The starting design was a nanobody of 124 residues, modelled against the bacterial small ribosomal subunit protein bS20. It sat on a helical face of the target, with side chains from all three CDR loops gathered around a single tyrosine. Structures and binding effects alike are computed predictions here, and none should be taken as an experimental result.

Target sequence: MANTKTAKKQILVSRRNQERNVHFKTMLKTSIKKARTAMAGEDKEAAKAALDAAVKRIYKSATKRLIKKQNASRKVSRLMLAFNRQFGEKAEA

Starting design: QVQLVESVGGLVQPGDSLRLSCAASGPTSRIFAVAWFRQVPGKEREFVSHILPFGTTKYADSVEGRFTISRDSAKRTVYLQMNTLAPEDTAAYYCAARLGFSLGLDRPEEYDSWGQGTLVTVSS

Here is the predicted structure of the unmutated complex.
């Protein structure tokens, strides 16, 4: 009974964690989509705000281990490059 | 190569303020973080502050409340406003840039480009 009660508790805790993580991952996907949509427009300030919100969420998700550092790095790189292609001043190296 | 140039530091009295700037040039679009570090001769570089692209900042405990990091993206310049300076703030100050994502932004080995450093002396 003690092993069974402990096992049931671990299952319940694990399920709650998974549901919370799915919620955060959905919000992350939504934030990235909003940033990309804003970058397709002409309002640089709106696009910058959306970019900053998406990058911040990616950063926090990686610190919470909801996504791997490699995935976070790729997502941030793609968003920053997309913003700079649309609105950025390019500095040739 | 991203190049970083710090403003001239200075000699100031305790309680004074000083503003440092760090101008970035080259392929700056990949910069994820800009930070200030400081170093006293014979000691390791100490984290002072960093700023991320979304405006989030962090400060070492020793400077929080007195120093403010900020960015002018149009000028590709980061500033360190240093208020209420004390003799223990005497150091060579370096700006550094991290290209690409990182979570270890208080560690100097995470930074790819460094300025040449600028001396700030607070008289005792």
């Amino acid at each position: 009974m003690a092993n069974t009660k402990t096992a049931k508790k671990q299952i319940l805790v694990s399920r709650r964690n998974q549901e919370r993580n799915v919620h955060f991952k959905t919000m992350l996907k939504t934030s990235i989509k909003k940033a990309r949509t804003a970058m397709a427009g002409e309002d640089k300030e709106a696009a910058k705000a959306a970019l900053d919100a998406a990058v911040k969420r990616i950063y926090k998700s990686a610190t919470k281990r909801l996504i791997k550092k490699q995935n976070a790095s790729r997502k941030v790189s793609r968003l920053m490059l997309a913003f700079n292609r649309q609105f950025g001043e390019k500095a040739e190296a | 190569q991203v190049q970083l140039v710090e403003s001239v530091g200075g000699l100031v009295q305790p309680g004074d303020s000083l503003r440092l700037s760090c101008a970035a040039s080259g392929p700056t679009s990949r910069i994820f973080a800009v930070a200030w570090f400081r170093q006293v001769p014979g000691k390791e570089r100490e984290f002072v502050s960093h700023i991320l692209p979304f405006g989030t900042t962090k400060y070492a405990d020793s400077v929080e409340g007195r120093f403010t990091i900020s960015r002018d993206s149009a000028k590709r310049t980061v500033y360190l406003q240093m208020n209420t300076l004390a003799p223990e703030d005497t150091a060579a100050y370096y700006c550094a840039a991290r290209l690409g994502f990182s979570l270890g932004l208080d560690r100097p080995e995470e930074y790819d480009s460094w300025g040449q450093g600028t001396l700030v002396t607070v008289s005792s």

Residues are numbered sequentially along each chain, without an antibody numbering scheme. The central tyrosine was the target's Tyr59. The binder met it with Phe32 in CDR1, Leu52 and Phe54 in CDR2, and Phe101 and Leu103 in CDR3. CDR2 also covered the stretch from Asp52 to Lys56 on the target, while CDR3 reached toward Lys69, Ala72 and Ser73. Off to one side, the binder's Pro27 rested on the target's terminal Ala93. This was the initial working design, the best so far, from which each mutant was made and against which it was judged.

The first mutant carried F101W. The binder's Phe101 had lain against Tyr59, Ala62, Ala72 and Ser73 of the target. Predicted binding was far weaker, and the mutant could not be placed on the target with confidence. Tryptophan keeps the aromatic character but adds a second ring, so the space between these helices may have been too tight for it.

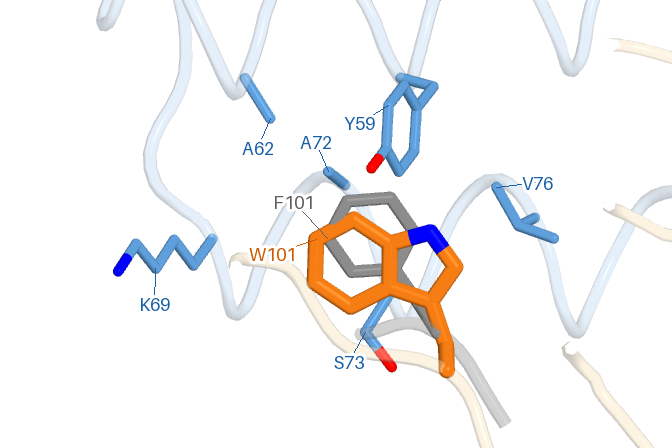
F101W is shown among target residues Tyr59, Ala62, Ala72 and Ser73, with the old side chain in gray, the new one in orange and the target's residues in blue. Here and below, any dashes link polar atoms that lie close in one sampled model; a bond that most other predictions lack is treated as absent in the text.

The next mutant paired F32Y with L52I. In the binder, Phe32 had touched the target's Tyr59 and Val76, and Leu52 had touched Tyr59. The pair ranked worse and gave no reliable pose. Tyrosine may have pushed a hydroxyl into a nonpolar contact, or isoleucine, which branches closer to the backbone, may have fitted poorly beside Tyr59. The two effects could not be separated.

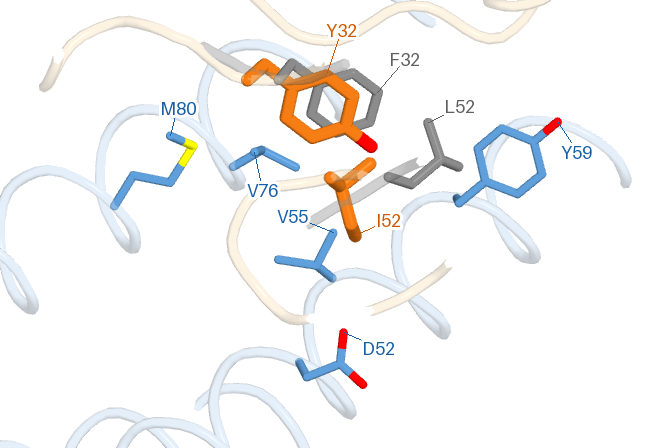
F32Y and L52I are shown with the target's Asp52, Val55, Tyr59, Val76 and Met80.

L103H changed a CDR3 leucine that had been in contact with the target's Tyr59, Ala62, Thr63 and Lys69. This mutant was predicted to bind much more weakly, and its position on the target was uncertain. A flat, polar imidazole was probably a poor substitute for an aliphatic side chain on this largely nonpolar patch.

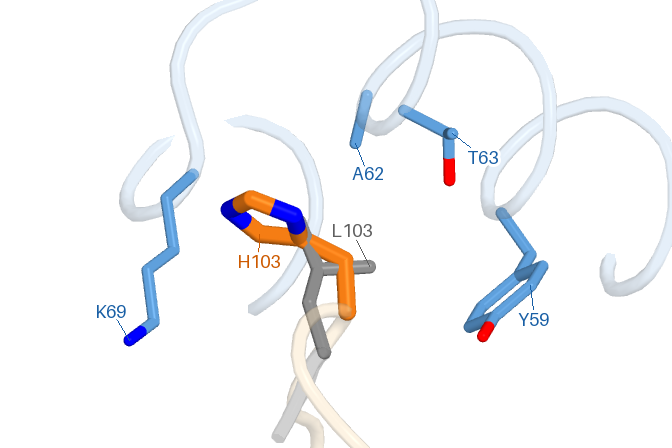
L103H is shown beside the target's Tyr59, Ala62, Thr63 and Lys69.

L103I replaced the same leucine, on the same patch, with its isomer. The mutant ranked about level with the working design and was not kept. Ile103 still met the target's Tyr59, Ala62 and Thr63, though it no longer reached Lys69. Similar size and hydrophobicity appeared to be enough, and the contact with the lysine seemed dispensable.

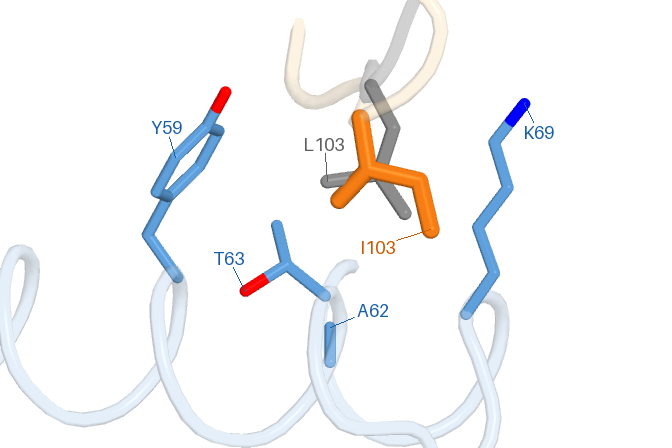
L103I is shown with Tyr59, Ala62, Thr63 and Lys69 of the target.

With L103F, an aromatic ring took the place of that leucine next to the target's Tyr59 and Ala62. The modelled interaction got weaker, though the drop was smaller than with histidine, and no dependable pose emerged. Hydrophobicity alone was apparently insufficient. The site seemed to suit a compact aliphatic group better than a larger, rigid ring.

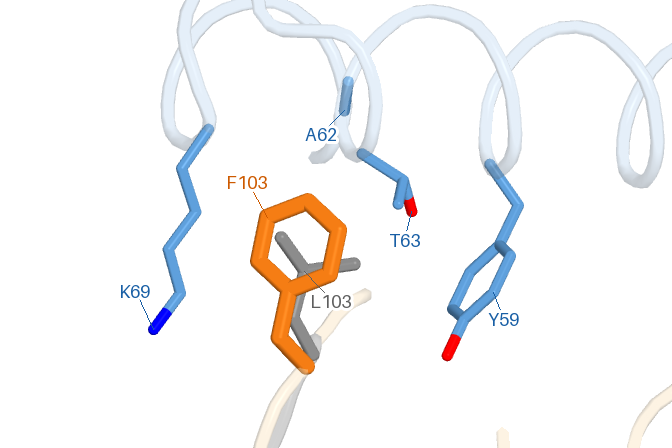
L103F is shown near the target's Tyr59, Ala62, Thr63 and Lys69.

F54Y and F101D were then made together. The binder's Phe54 had covered Asp52, Val55, Lys56 and Tyr59 of the target, and Phe101 had occupied the space bounded by Tyr59, Ala62, Ala72 and Ser73. The mutant was far inferior by the score and had no trustworthy placement. Aspartate would remove a ring and put a charge in nonpolar surroundings, which made it the likelier cause, but the tyrosine was never tested alone.

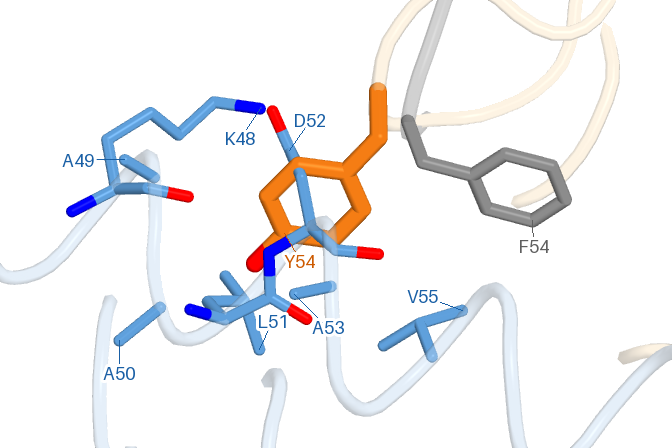
F54Y is shown with the mutant laid onto the earlier design's pose, near target residues including Lys48, Leu51, Asp52 and Val55.

Another mutant combined F54W with S102E. Phe54 had spanned the target's Asp52, Val55, Lys56 and Tyr59, whereas the binder's Ser102 had only grazed Tyr59. Predicted binding was stronger, and this became the working design. Trp54 kept the same partners as the phenylalanine, and Glu102 lay against the target's Lys69 and formed a salt bridge with it. An acid next to a lysine at the rim of a hydrophobic patch was a plausible source of the gain, although this mutant alone could not divide the credit.

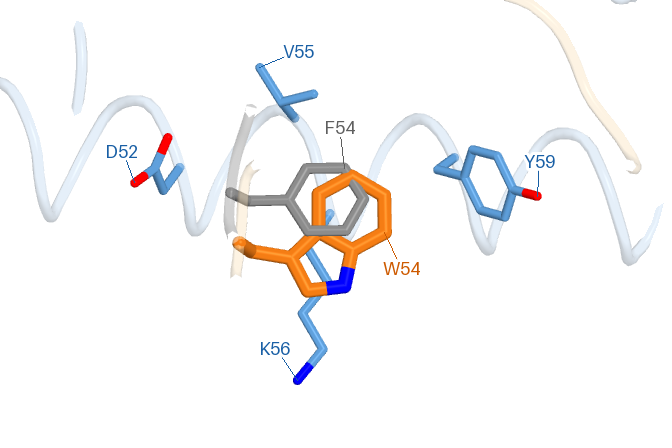
F54W is shown against the target's Asp52, Val55, Lys56 and Tyr59.

From there, W54F restored the phenylalanine while R107Y changed a CDR3 arginine. Trp54 had rested on the target's Asp52, Val55, Lys56 and Tyr59, and Arg107 had made no lasting contact with the target. Predicted binding was essentially unchanged, so the working design kept Trp54 and Arg107. Phe54 met the same target residues, and Tyr107 also stayed out of the interface. Unless the two mutations offset each other, either ring served at position 54, which pointed to Glu102 as the more useful part of the previous pair.

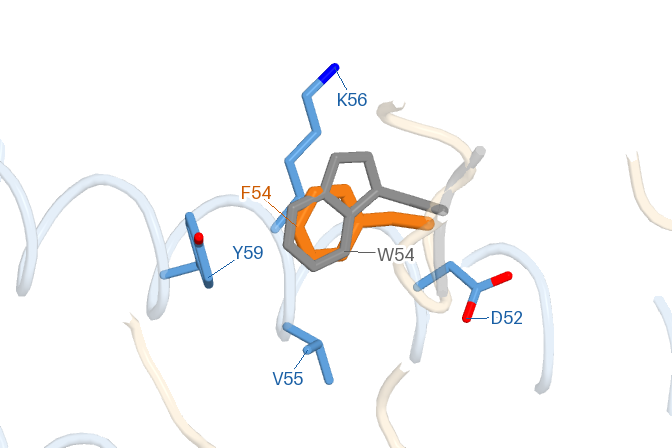
W54F is shown with Asp52, Val55, Lys56 and Tyr59 of the target.

W54F was tried again, this time with V34M in CDR1. Trp54 had the same target partners as before, and the binder's Val34 had no consistent contact with the target. The mutant was predicted to bind more tightly and became the working design, now carrying Met34, Phe54 and Glu102. Phe54 took over the tryptophan's contacts and Met34 made no steady ones, but a salt bridge appeared between the binder's framework Lys75 and the target's Asp52. Methionine may have altered the packing beneath the loops and so adjusted how the binder sat. Neither mutation was isolated, however, and their own contacts did not explain the gain.

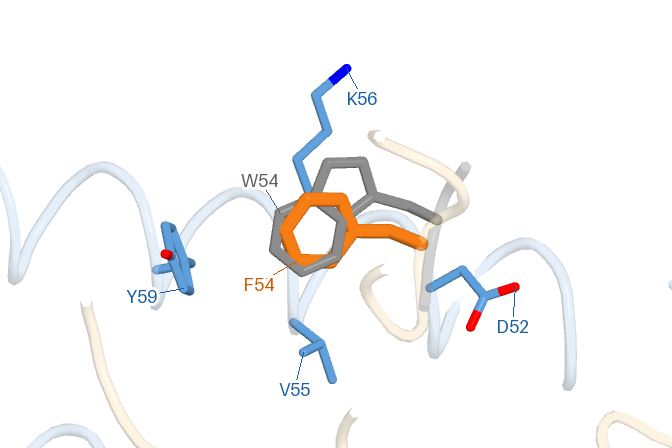
W54F is shown beside the target's Asp52, Val55, Lys56 and Tyr59.

The following mutant joined P53N to L103G. The binder's Pro53 had brushed the target's Asp52 and Val55, and Leu103 by now lay on Tyr59, Ala62 and Lys69. The modelled interaction became far weaker, with no convincing pose. Glycine would strip away the aliphatic side chain and make CDR3 more flexible, a likely cost given the earlier mutants at position 103. Asparagine in CDR2 could also have contributed.

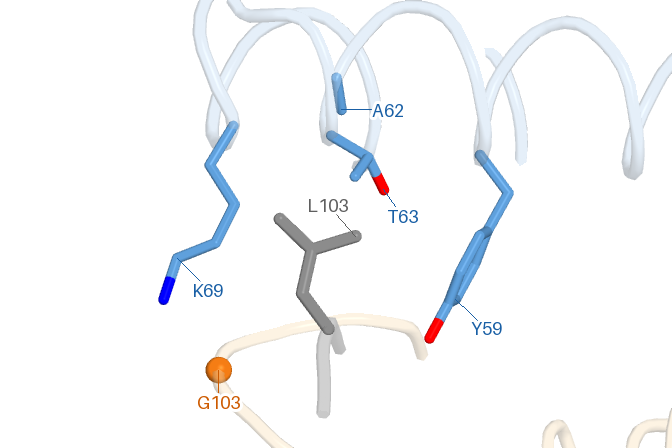
L103G is shown with the mutant laid onto the earlier design's pose, beside the target's Tyr59, Ala62, Thr63 and Lys69.

L103I was then repeated in the current background, where the leucine touched the target's Tyr59, Ala62 and Lys69. The mutant was neither superior nor inferior by the score to any real degree, and leucine stayed. Ile103 held on to Tyr59 and Ala62 and again gave up Lys69. The agreement between two backgrounds suggested that covering the tyrosine and alanine was this position's main job.

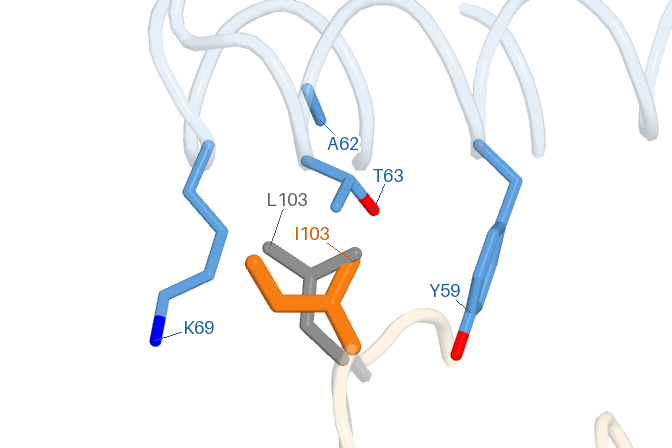
L103I is shown next to target residues Tyr59, Ala62, Thr63 and Lys69.

F32L changed the CDR1 ring, which in the working design contacted the target's Val55, Tyr59 and Val76. The mutant ranked far worse. Leu32 touched Val76 and Met80 but had lost Val55 and Tyr59. The salt bridge from the binder's Lys75 to the target's Asp52 also disappeared, as did a hydrogen bond from the backbone of the binder's Gly104 to Tyr59. Losses in the framework and CDR3 suggested that the ring had helped to seat the whole nanobody.

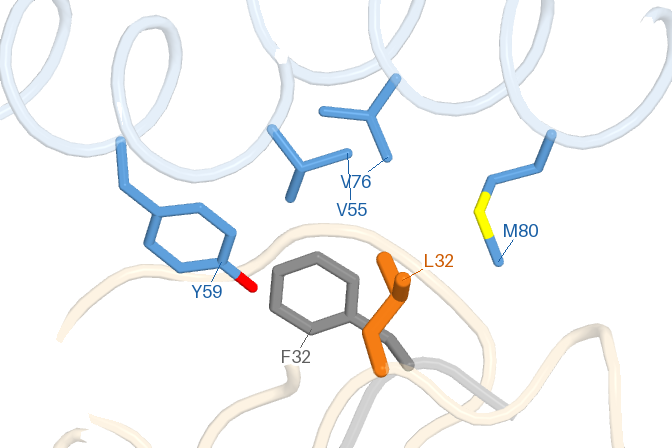
F32L is shown among the target's Val55, Tyr59, Val76 and Met80.

S29E and F101E introduced two glutamates at once. The binder's Ser29 had made only glancing contact with the target's Met80 and Asn84, while Phe101 was enclosed by Tyr59, Ala62, Lys69, Ala72, Ser73 and Val76. Predicted binding was much weaker, and the complex could not be modelled confidently. Burying a carboxylate in place of the ring probably cost more than nearby Lys69 could repay. That reading agreed with the F101D mutant, though both acids at position 101 came with a second mutation.

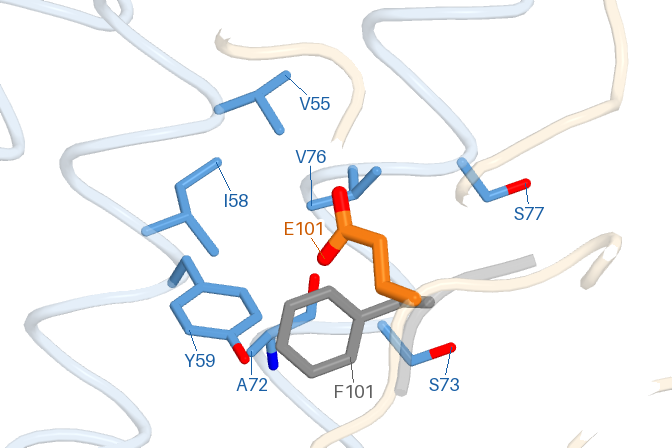
F101E is shown with the mutant laid onto the earlier design's pose, among target residues including Val55, Tyr59, Ala72, Ser73 and Val76.

F32I put a β-branched side chain where the binder's phenylalanine had linked the target's Val55, Tyr59 and Val76. The mutant was predicted to bind far more weakly and settled into no reliable pose. Taken with F32L, this implied that a medium aliphatic side chain lacked the reach or flat surface needed here.

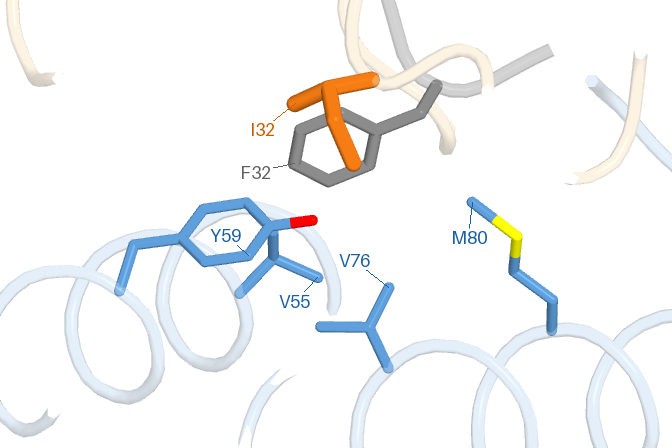
F32I is shown with the target's Val55, Tyr59, Val76 and Met80.

P53T altered the CDR2 proline that had lightly touched the target's Asp52 and Val55. The modelled interaction got stronger, and the mutant became the working design. Thr53 touched the same residues just as lightly, and a salt bridge between the binder's Arg76 and the target's Glu89 was lost, so the contacts did not account for the improvement. Releasing proline's constraint on the backbone may have let the loop settle more comfortably around its neighbours Leu52 and Phe54.

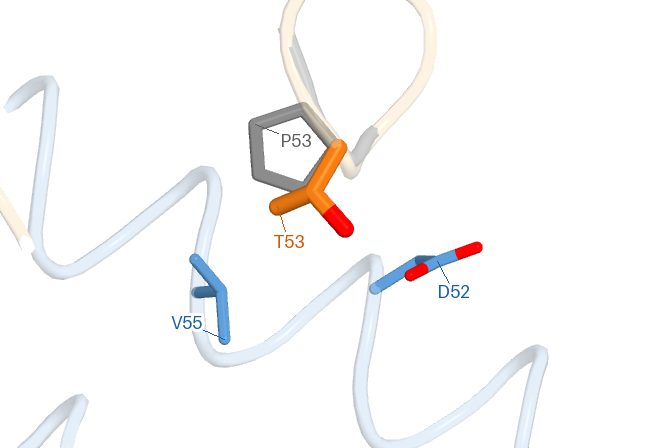
P53T is shown near the target's Asp52 and Val55.

R30S was combined with P108E. The binder's Arg30 had skimmed the target's Met80, and Pro108 had no persistent contact with the target. The mutant ranked about the same and was not carried forward. Ser30 also just reached Met80, and Glu108 formed no stable contact. Both positions were probably too peripheral for even these changes of charge to matter much.

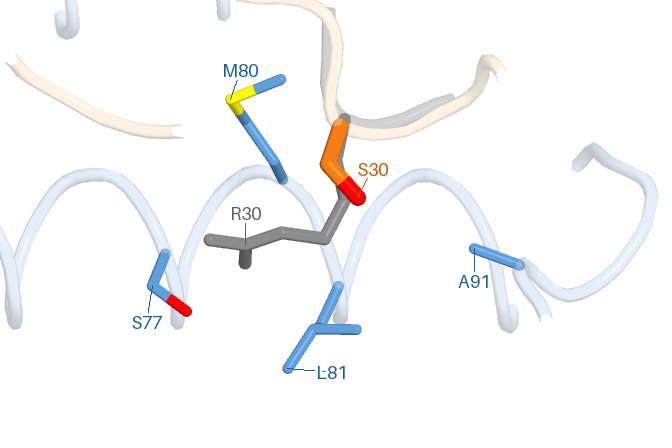
R30S is shown with the target's Ser77, Met80, Leu81 and Ala91.

The best design overall was the P53T mutant, which differed from the start by V34M, P53T and S102E. It ranked far better than the starting design, and its interface was predicted with confidence.

Final design: QVQLVESVGGLVQPGDSLRLSCAASGPTSRIFAMAWFRQVPGKEREFVSHILTFGTTKYADSVEGRFTISRDSAKRTVYLQMNTLAPEDTAAYYCAARLGFELGLDRPEEYDSWGQGTLVTVSS

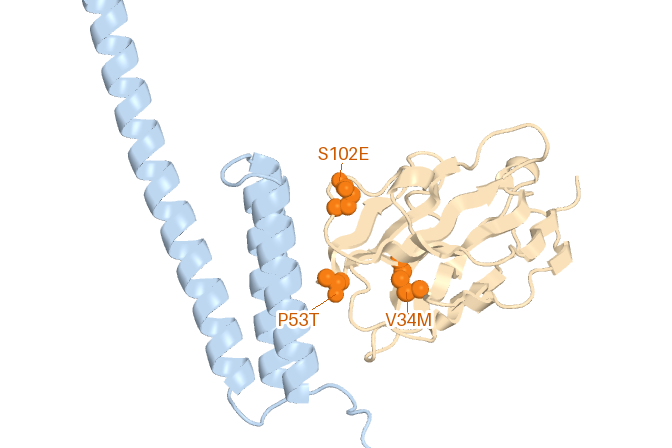
The whole final complex is shown with the target in pale blue, the binder in pale orange and the side chains that differ from the start as orange spheres.

On this target, the predictions favored a hydrophobic cluster around Tyr59, built from the binder's Phe32, Leu52, Phe54, Phe101 and Leu103. Phenylalanine was the preferred residue at position 32, spanning the target's Val55, Tyr59 and Val76, and at position 101, filling the space toward Ala62, Ala72 and Ser73. Position 54 accepted phenylalanine or tryptophan, and position 103 accepted leucine or isoleucine. Leu52 was changed only as part of a pair, so its tolerance remained unclear.

Around that cluster, the favored design had polar contacts matched to the target: Glu102 with the target's Lys69, Lys75 with its Asp52, and backbone hydrogen bonds from the binder's Gly104 to Tyr59 and from its framework Ser73 to Lys48. Threonine was preferred to proline at binder position 53, and Met34 was retained without a clear direct role. The predictions argued against leucine or isoleucine at position 32, tryptophan and probably acids at 101, and rings or probably glycine at 103. They favored keeping the core nonpolar and closely fitted in size, with charges placed at its rim opposite a complementary target residue.